# Nanobody substitutions against an ABM domain-containing protein

The target was an ABM domain-containing protein from Vanrija.

Target sequence: MVWVTAAARQPPSPTHTMVFALVASFRAVDAAAAERIVDLLGKVRNFALSADEPGTLVYNPARKAADSLDFVVYEEYVDQAALGAHVTSTQFKTLEGEADKLFVGGKEGLKIEYVNRF

Starting nanobody, numbered sequentially along the chain: QVQLVESGGGLVQPGGSLRLSCAASGSIADINAMGWYRQAPGKQRELVAHIYGGWVRFYADSVKGRFTISRDNAKNTVYLQMNSLKPEDTAVYYCNEGQFERNPATKFFELVGESWGQGTQVTVSS

A model of the two together, with the target as the first chain:
Amino acid sequence: MVWVTAAARQPPSPTHTMVFALVASFRAVDAAAAERIVDLLGKVRNFALSADEPGTLVYNPARKAADSLDFVVYEEYVDQAALGAHVTSTQFKTLEGEADKLFVGGKEGLKIEYVNRF
Amino acid sequence: QVQLVESGGGLVQPGGSLRLSCAASGSIADINAMGWYRQAPGKQRELVAHIYGGWVRFYADSVKGRFTISRDNAKNTVYLQMNSLKPEDTAVYYCNEGQFERNPATKFFELVGESWGQGTQVTVSS
């Protein structure tokens, strides 16, 4: 089975905790878009860390420098199903609906990498 | 549950392009997670790309910048656009979907099933 959930996992070893972790990165088209993205990502983060997304463990947006157009988000989920839940939220869909005008490359400009937390 | 059928494979020269299609037997609008995997002879099946919703896309390092996953809910189809093909991309390509449902008591989503296509052969050779 290639889709892994917390319900299907073996008990973790005593040396680490199994999470589904990723890094998102993207670039705003200009300073006005960057400010809109800060506003929208704040709302996404607040909902992602609420009791209504219980599978989201970490959601940390940042800019690569104080006034940079480059953004990263470090995210942790209990499993892949929790990421599936995150992409269904109203706040996430609002950001998605504006991505073509806000992101360099539009929706295609969002880069996602799975990472292994240690 | 939907059935998945891949198509669009074939023989292509290095540097060429192919577009794979994964046609679903029913609506994919409520399917939050879909992906493409590949298996070369004598190797383990490996991830090529995932898509969560319509926008969150992951790619194996070996295909980044060359392959694009996308979905078209109106056509109930997921695509893999493969550009700048290399002999190392030779494999049987499979699409798949993960079926998640929200538990209303806990609000966690849980994996309740998954579906696989039969595969389509891609051969990159001079």

All structures and binding effects here, however plausible, were computed rather than measured.

## The CDR2 tip and CDR3 residue 98

The first candidate changed the binder's Gly54 to Leu and Trp55 to Gly. The predicted effect on target engagement was a large reduction relative to the parent, the best design so far. In CDR2, Gly54 had only grazed target Glu96, but Trp55 had lain against Phe92, Leu95, Glu96, Ala99, Phe103, Lys107 and Leu110 and hydrogen-bonded to the backbone of target Lys107. The candidate had no reliable pose. Emptying that largely hydrophobic site was the likely cause, though neither substitution was tested alone.

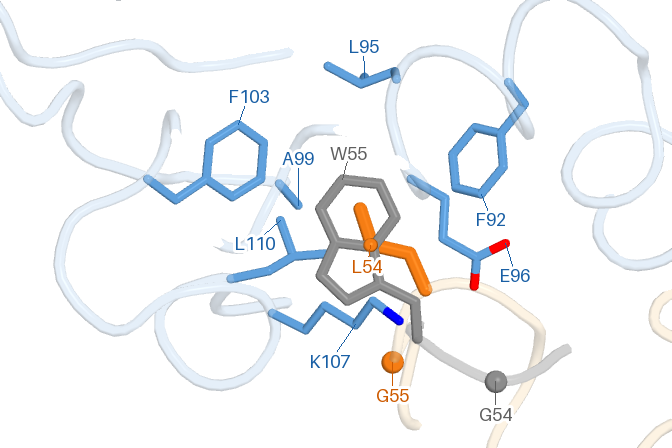
Gly54 to Leu and Trp55 to Gly near target Phe92, Leu95 and Phe103, with old side chains gray, new ones orange and target residues blue. These views use one predicted model apiece and draw its polar contacts as dashes; only those that persist from model to model count as bonds in the text.

Next came Gly98 to Asn in CDR3. There was reason to expect much weaker binding. The glycine had made only marginal contact with target Trp3, yet the model could not place the variant with confidence. That contact did not explain so large a loss.

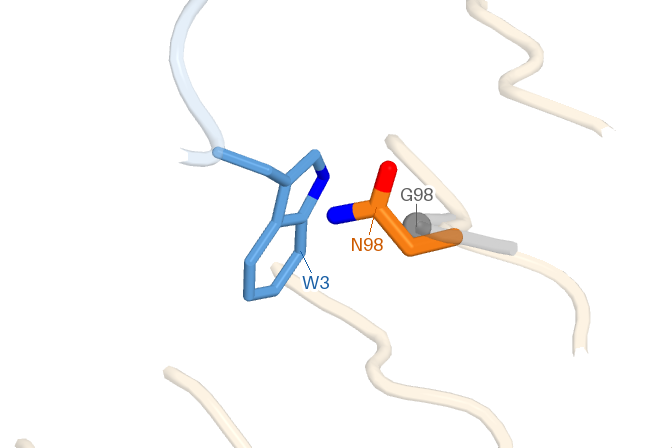
Gly98 to Asn beside target Trp3, with the variant laid onto the parent's pose.

The binder with Gly54 to Ser in CDR2 was predicted to bind more avidly than the parent. Serine brushed target Glu96 just as glycine had, while the binder's Ile31 gained packing on target Thr88. Serine may have steadied the loop, since it restricts the backbone more than glycine, but its own contacts offered no explanation. This candidate became the parent.

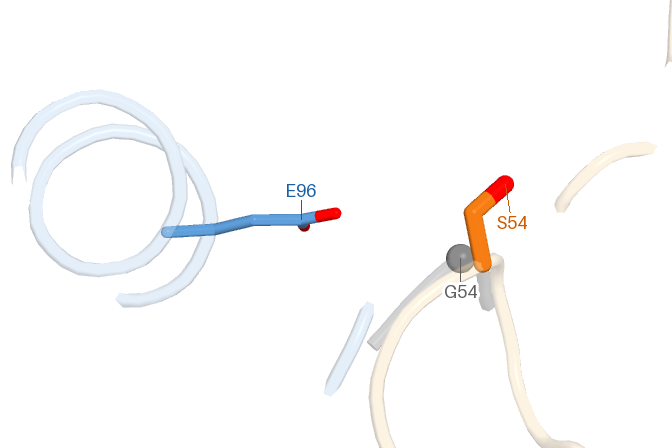
Gly54 to Ser beside target Glu96.

## The CDR3 tip and the target loop at Pro54

One candidate paired Lys107 to Glu with Phe108 to Leu in CDR3. Per the model, binding moved neither up nor down. The binder's Lys107 had formed a salt bridge with target Asp52 and packed on Pro54, whereas glutamate merely skimmed Ala51 and Pro54. Leucine kept Phe108's contact with target Pro54 but not those with Gly55 and Val78. New packing by the binder's Asp30 and Phe100, on target Thr88 and Gly84, may have compensated. The parent was retained.

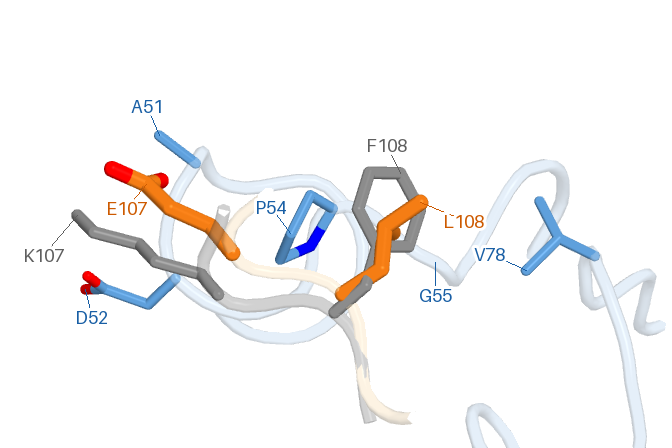
Lys107 to Glu and Phe108 to Leu by target Asp52, Pro54 and Val78.

The computed effect of Phe108 to Gly was a sharp fall in engagement. Where the ring had covered target Pro54, Gly55 and Val78, glycine scarcely reached Pro54. Farther away, the binder's His50 and Tyr52 lost target Trp3, and Tyr37 traded Val2 for Pro11. Given the tolerance of leucine in the preceding pair, this position seemed to need hydrophobic bulk, though not necessarily a ring.

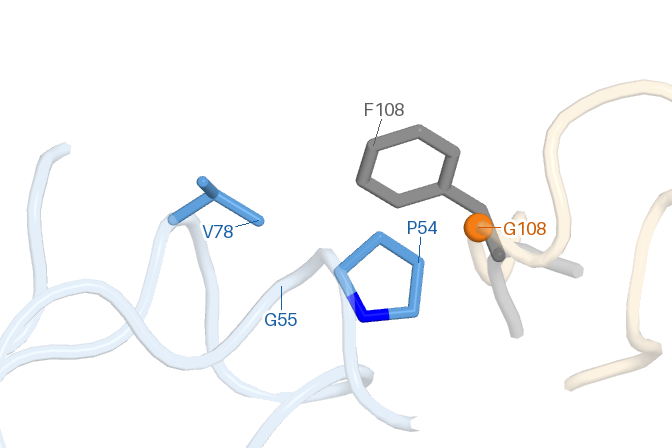
Phe108 to Gly opposite target Pro54, Gly55 and Val78.

## Charged and aromatic contacts of CDR2 and CDR3

Arg57 to Leu in CDR2 came together with Phe100 to Tyr in CDR3. The pair was expected to make binding far weaker. Arg57 had made a salt bridge to target Glu108, and Phe100 had packed on Trp3, Gln80 and Ala81. No dependable pose emerged. Leucine could not supply the charge, and tyrosine added a hydroxyl that might have been hard to accommodate, so either could have been responsible.

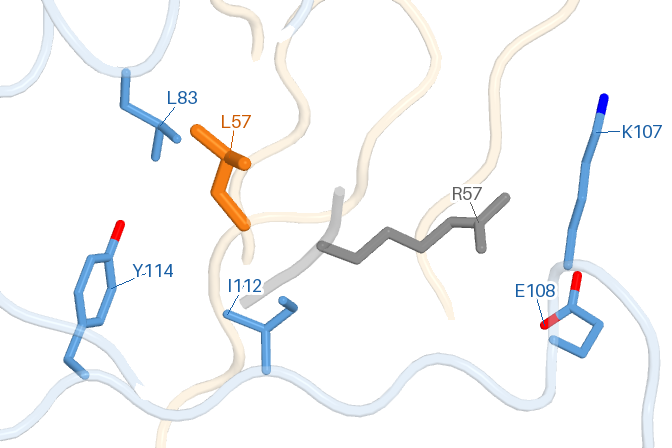
Arg57 to Leu, laid onto the parent's pose, near target Glu108, Ile112 and Tyr114.

With Asn96 to Arg in CDR3, the binder was predicted to hold the target less avidly. Arginine still packed on target Trp3 but lost asparagine's hydrogen bond to it. Elsewhere, the binder's Ile31 left target Gly84 and Ala85, and His50 switched its hydrogen bond from Tyr114 to Gln80. The longer side chain perhaps disturbed the fit more than a new salt bridge, from binder Arg102 to target Asp52, could repay.

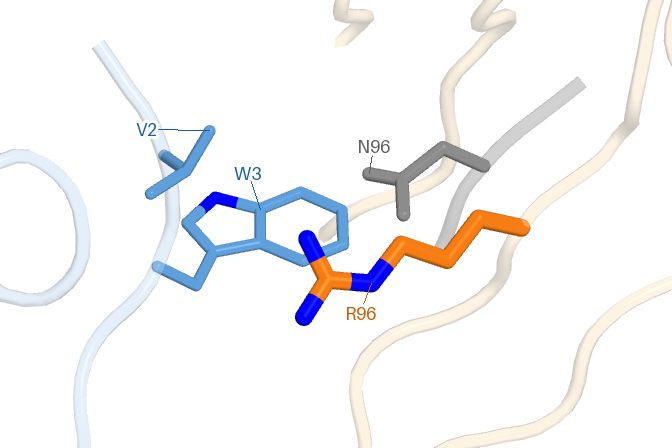
Asn96 to Arg next to target Val2 and Trp3.

After Lys107 to Phe in CDR3, modelled binding stayed level with the parent's. The salt bridge to target Asp52 disappeared, and the ring only brushed Pro54. The bridge from the binder's framework Lys64 to target Glu113 was also lost. Both ion pairs therefore appeared dispensable, as is common for those exposed to water. The substitution was not kept.

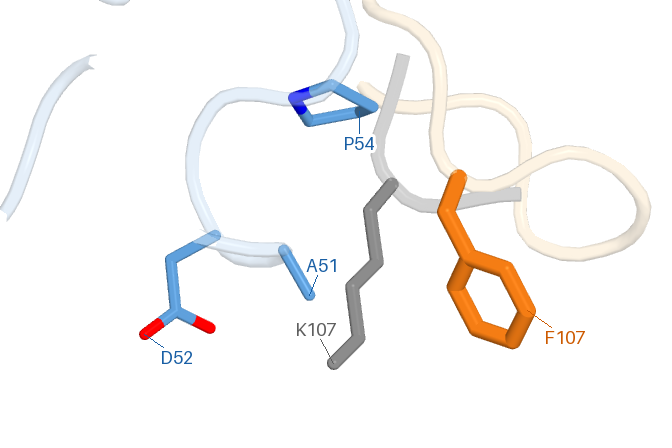
Lys107 to Phe by target Ala51, Asp52 and Pro54.

Tyr52 to Phe was combined with Trp55 to Glu, both in CDR2. Predicted engagement was greatly reduced. Tyr52 had packed on target Trp3, Gln80, Leu83 and Val87 and hydrogen-bonded to Gln80, while Trp55 had filled the site around Phe92 and Phe103. The model found no convincing pose. Phenylalanine removed a hydroxyl, and glutamate offered a negative charge to a mostly nonpolar site beside target Glu96. The latter looked more damaging, but the pair could not establish that.

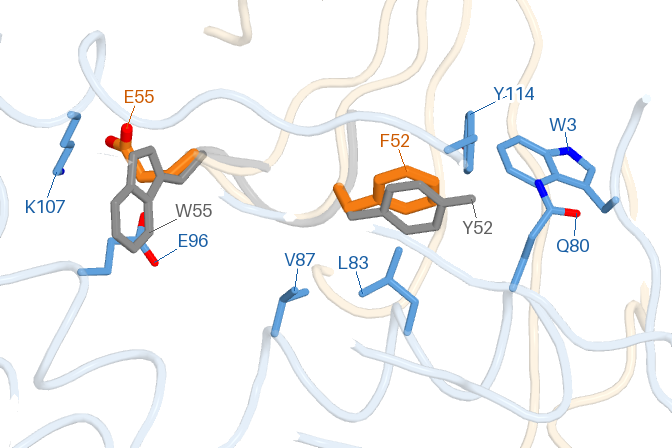
Tyr52 to Phe and Trp55 to Glu, laid onto the parent's pose, near target Gln80, Leu83, Val87 and Glu96.

Another candidate joined Tyr52 to Glu in CDR2 with Phe108 to Tyr in CDR3. There was reason to expect weaker binding. Glutamate kept the hydrogen bond to target Gln80 and the contact with Leu83, but gave up packing on Trp3, Gln80 and Val87, and the pose shifted. Tyr108 reproduced the contacts of Phe108. This pointed toward the missing ring at position 52, without isolating it.

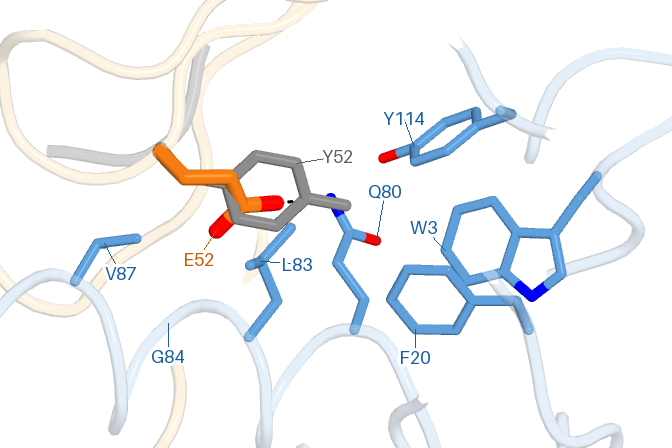
Tyr52 to Glu among target Trp3, Gln80, Leu83 and Val87.

## Around the target helix from Gln80 to Thr88

The binder carrying Asp30 to Pro in CDR1 was expected to bind as avidly as the parent. Aspartate's salt bridge to target Lys93 gave way to a glancing contact with Thr88, suggesting that this ion pair also contributed little. The parent stayed.

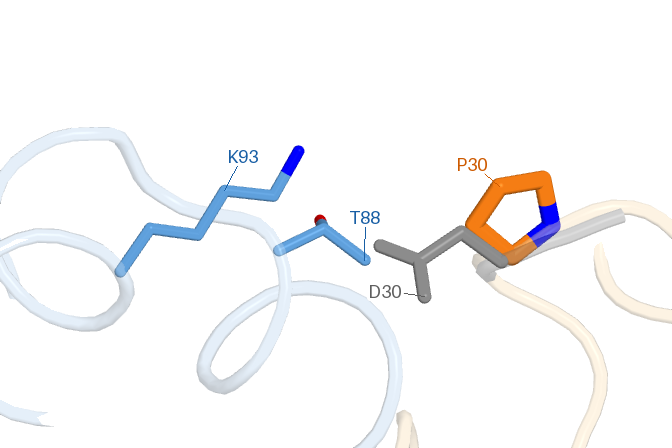
Asp30 to Pro near target Thr88 and Lys93.

Per the model, Phe109 to Leu in CDR3 moved binding downward. Both side chains packed on target Ala81 and Ala85, but in the variant the binder's Ile31 lost Gly84, Ala85 and Thr88, despite some new CDR2 contacts. Small residues leave a flat helix face, which a ring may have covered better than a branched chain.

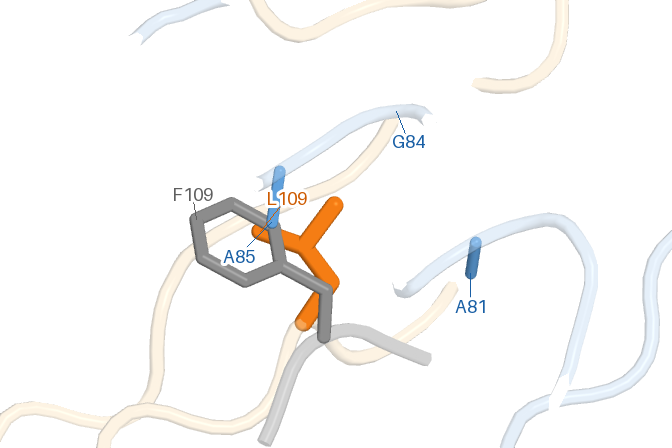
Phe109 to Leu against target Ala81, Gly84 and Ala85.

Gly98 to Leu in CDR3 left predicted engagement comparable to the parent's, and was not adopted. A faint contact with target Trp3 became a faint one with Gln80, and the binder's Ala33 and His50 also lost Trp3. Since leucine fitted here, size alone could not explain the earlier asparagine result. Polarity may have mattered more.

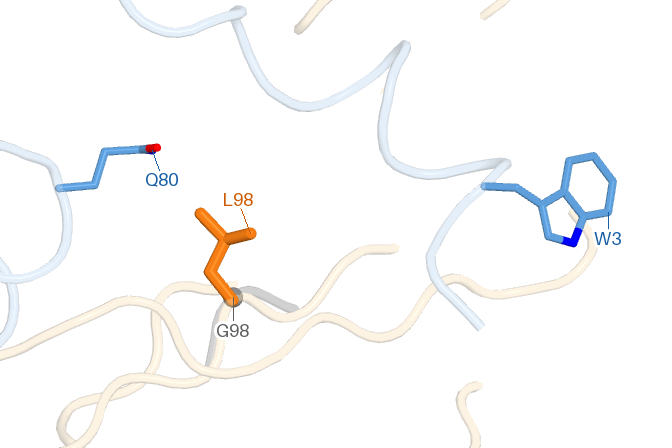
Gly98 to Leu near target Trp3 and Gln80.

Gly53 to Ser in CDR2 was expected to weaken binding greatly. Glycine had just reached target Val87, and serine lightly touched both Val87 and Glu96. The binder's Ser54 gained a hydrogen bond to Glu96, but Ile31 lost target Gly84 and Ala85, and His50 lost its hydrogen bond to Tyr114. Position 53 may have lacked room for a side chain or required a backbone shape suited to glycine.

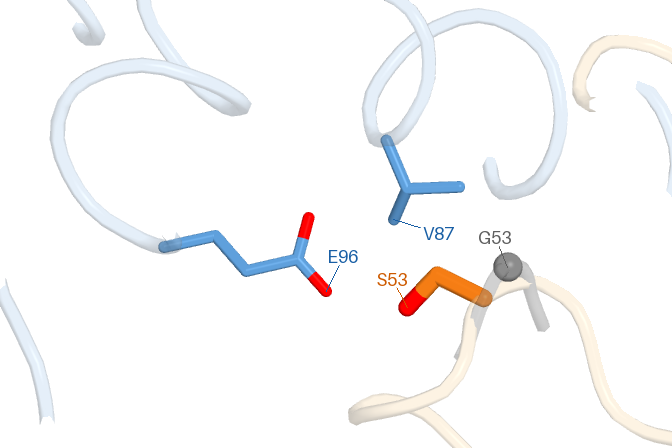
Gly53 to Ser by target Val87 and Glu96.

## The target strand at Tyr114 and the neighbouring helix

With Phe58 to Arg in CDR2, the binder was predicted to bind more avidly. Phenylalanine had packed on target Leu22, Leu83, Ile112, Glu113 and Tyr114, and arginine lay on Phe20 and Tyr114. The binder's Arg57 gained a backbone hydrogen bond to Tyr114, and His50 bonded to Gln80. Both bonds had also appeared in candidates that fared worse, so the contacts did not fully explain the gain. This candidate became the parent.

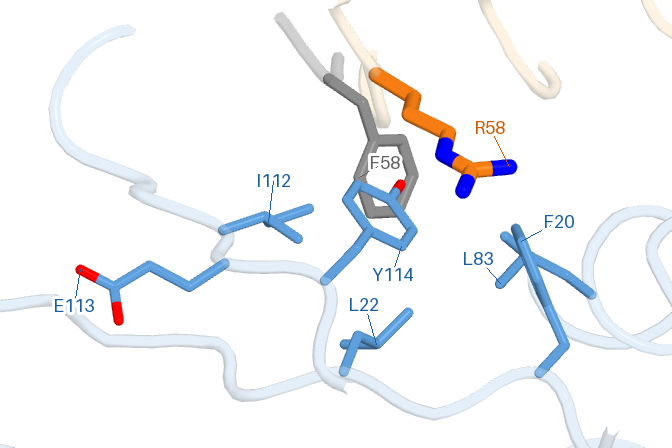
Phe58 to Arg among target Phe20, Leu22, Ile112 and Tyr114.

After Gly53 to Lys in CDR2, computed binding dropped steeply. In place of glycine's light contact with target Val87, there was no trustworthy pose at all. A small polar and a long charged side chain had now both fared badly, supporting the inference that this position needed glycine.

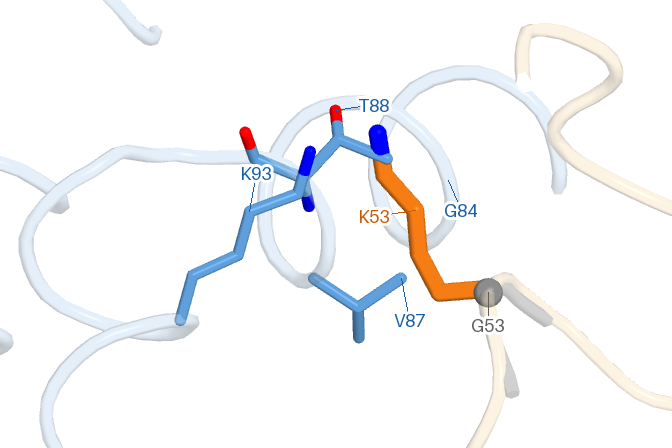
Gly53 to Lys, laid onto the parent's pose, near target Val87, Thr88 and Lys93.

Ile31 to Ala in CDR1 was paired with Arg58 to Ile in CDR2. The predicted effect was improved engagement. Ile31 had packed on target Gly84 and Ala85, whereas alanine only grazed Gly84 and Thr88. Ile58 gave up target Phe20 and lay along Ile112, Glu113 and Tyr114. The binder's Ala33 gained target Gln80, Leu47 gained Tyr114, and His50's hydrogen bond returned to Tyr114. Isoleucine may have suited the strand, or alanine may have eased crowding at the helix. Neither could be credited alone, and both were carried forward.

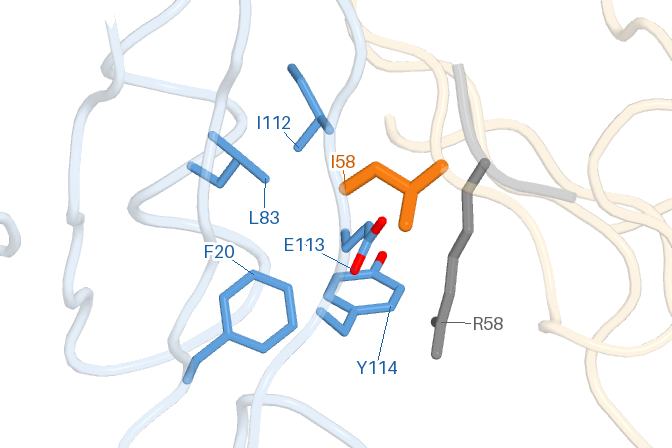
Arg58 to Ile near target Phe20, Ile112, Glu113 and Tyr114.

For Phe100 to Gly in CDR3, there was reason to expect much weaker binding. The ring had rested on target Gln80 and Ala81. Glycine made no stable contact and the pose moved, suggesting that the ring had helped seat the binder on this helix.

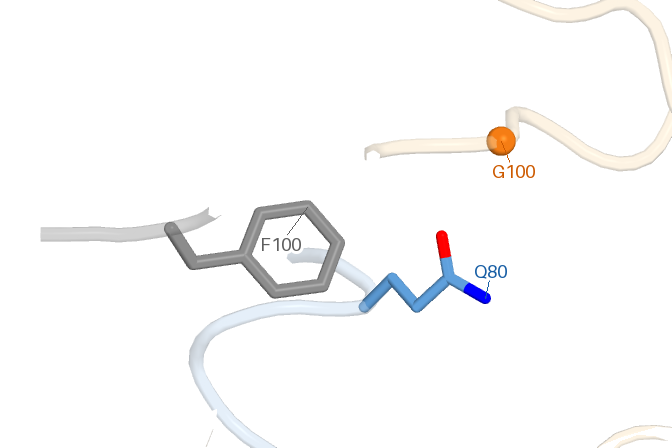
Phe100 to Gly near target Gln80, with the parent laid onto the new pose.

## The resulting interface

The best design carried Ile31 to Ala, Gly54 to Ser and Phe58 to Ile. It had a confidently modelled interface and was predicted to bind far better than the starting nanobody.

Final sequence: QVQLVESGGGLVQPGGSLRLSCAASGSIADANAMGWYRQAPGKQRELVAHIYGSWVRIYADSVKGRFTISRDNAKNTVYLQMNSLKPEDTAVYYCNEGQFERNPATKFFELVGESWGQGTQVTVSS

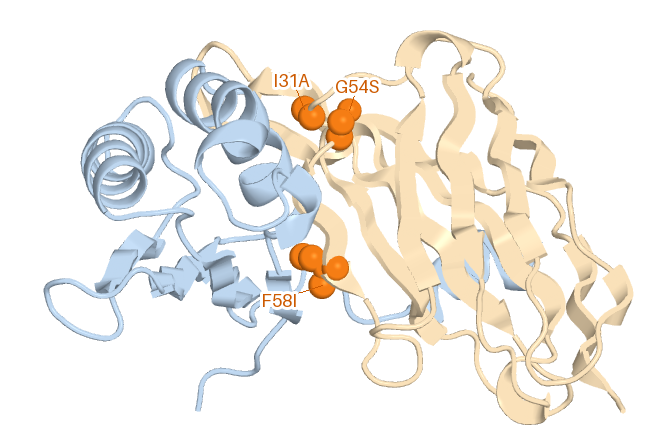
The final complex, with the target pale blue, the binder pale orange and side chains that differ from the start as orange spheres.

## What the target wanted from a binder

The predictions favored broad nonpolar contact with the target's helices. On the binder, that meant Trp55 in the site around target Phe92 and Phe103, Tyr52 against Gln80, Leu83 and Val87, and the rings of Phe100 and Phe109 around Ala81. The evidence for Trp55 and Tyr52 came only from paired substitutions. Binder position 108 appeared to need hydrophobic bulk over target Pro54. Position 58, facing the target strand at Tyr114, did better with arginine than phenylalanine, and best with isoleucine in a design that also had Ala31.

The models also favored glycine at binder position 53, serine at 54 and asparagine over arginine at 96. The salt bridges from binder Asp30, Lys64 and Lys107 seemed optional, while the one from Arg57 was never tested alone. The predictions argued against stripping the aromatic side chains, adding a side chain at 53 or placing asparagine at 98, even though the glycines at those two positions hardly contacted the target.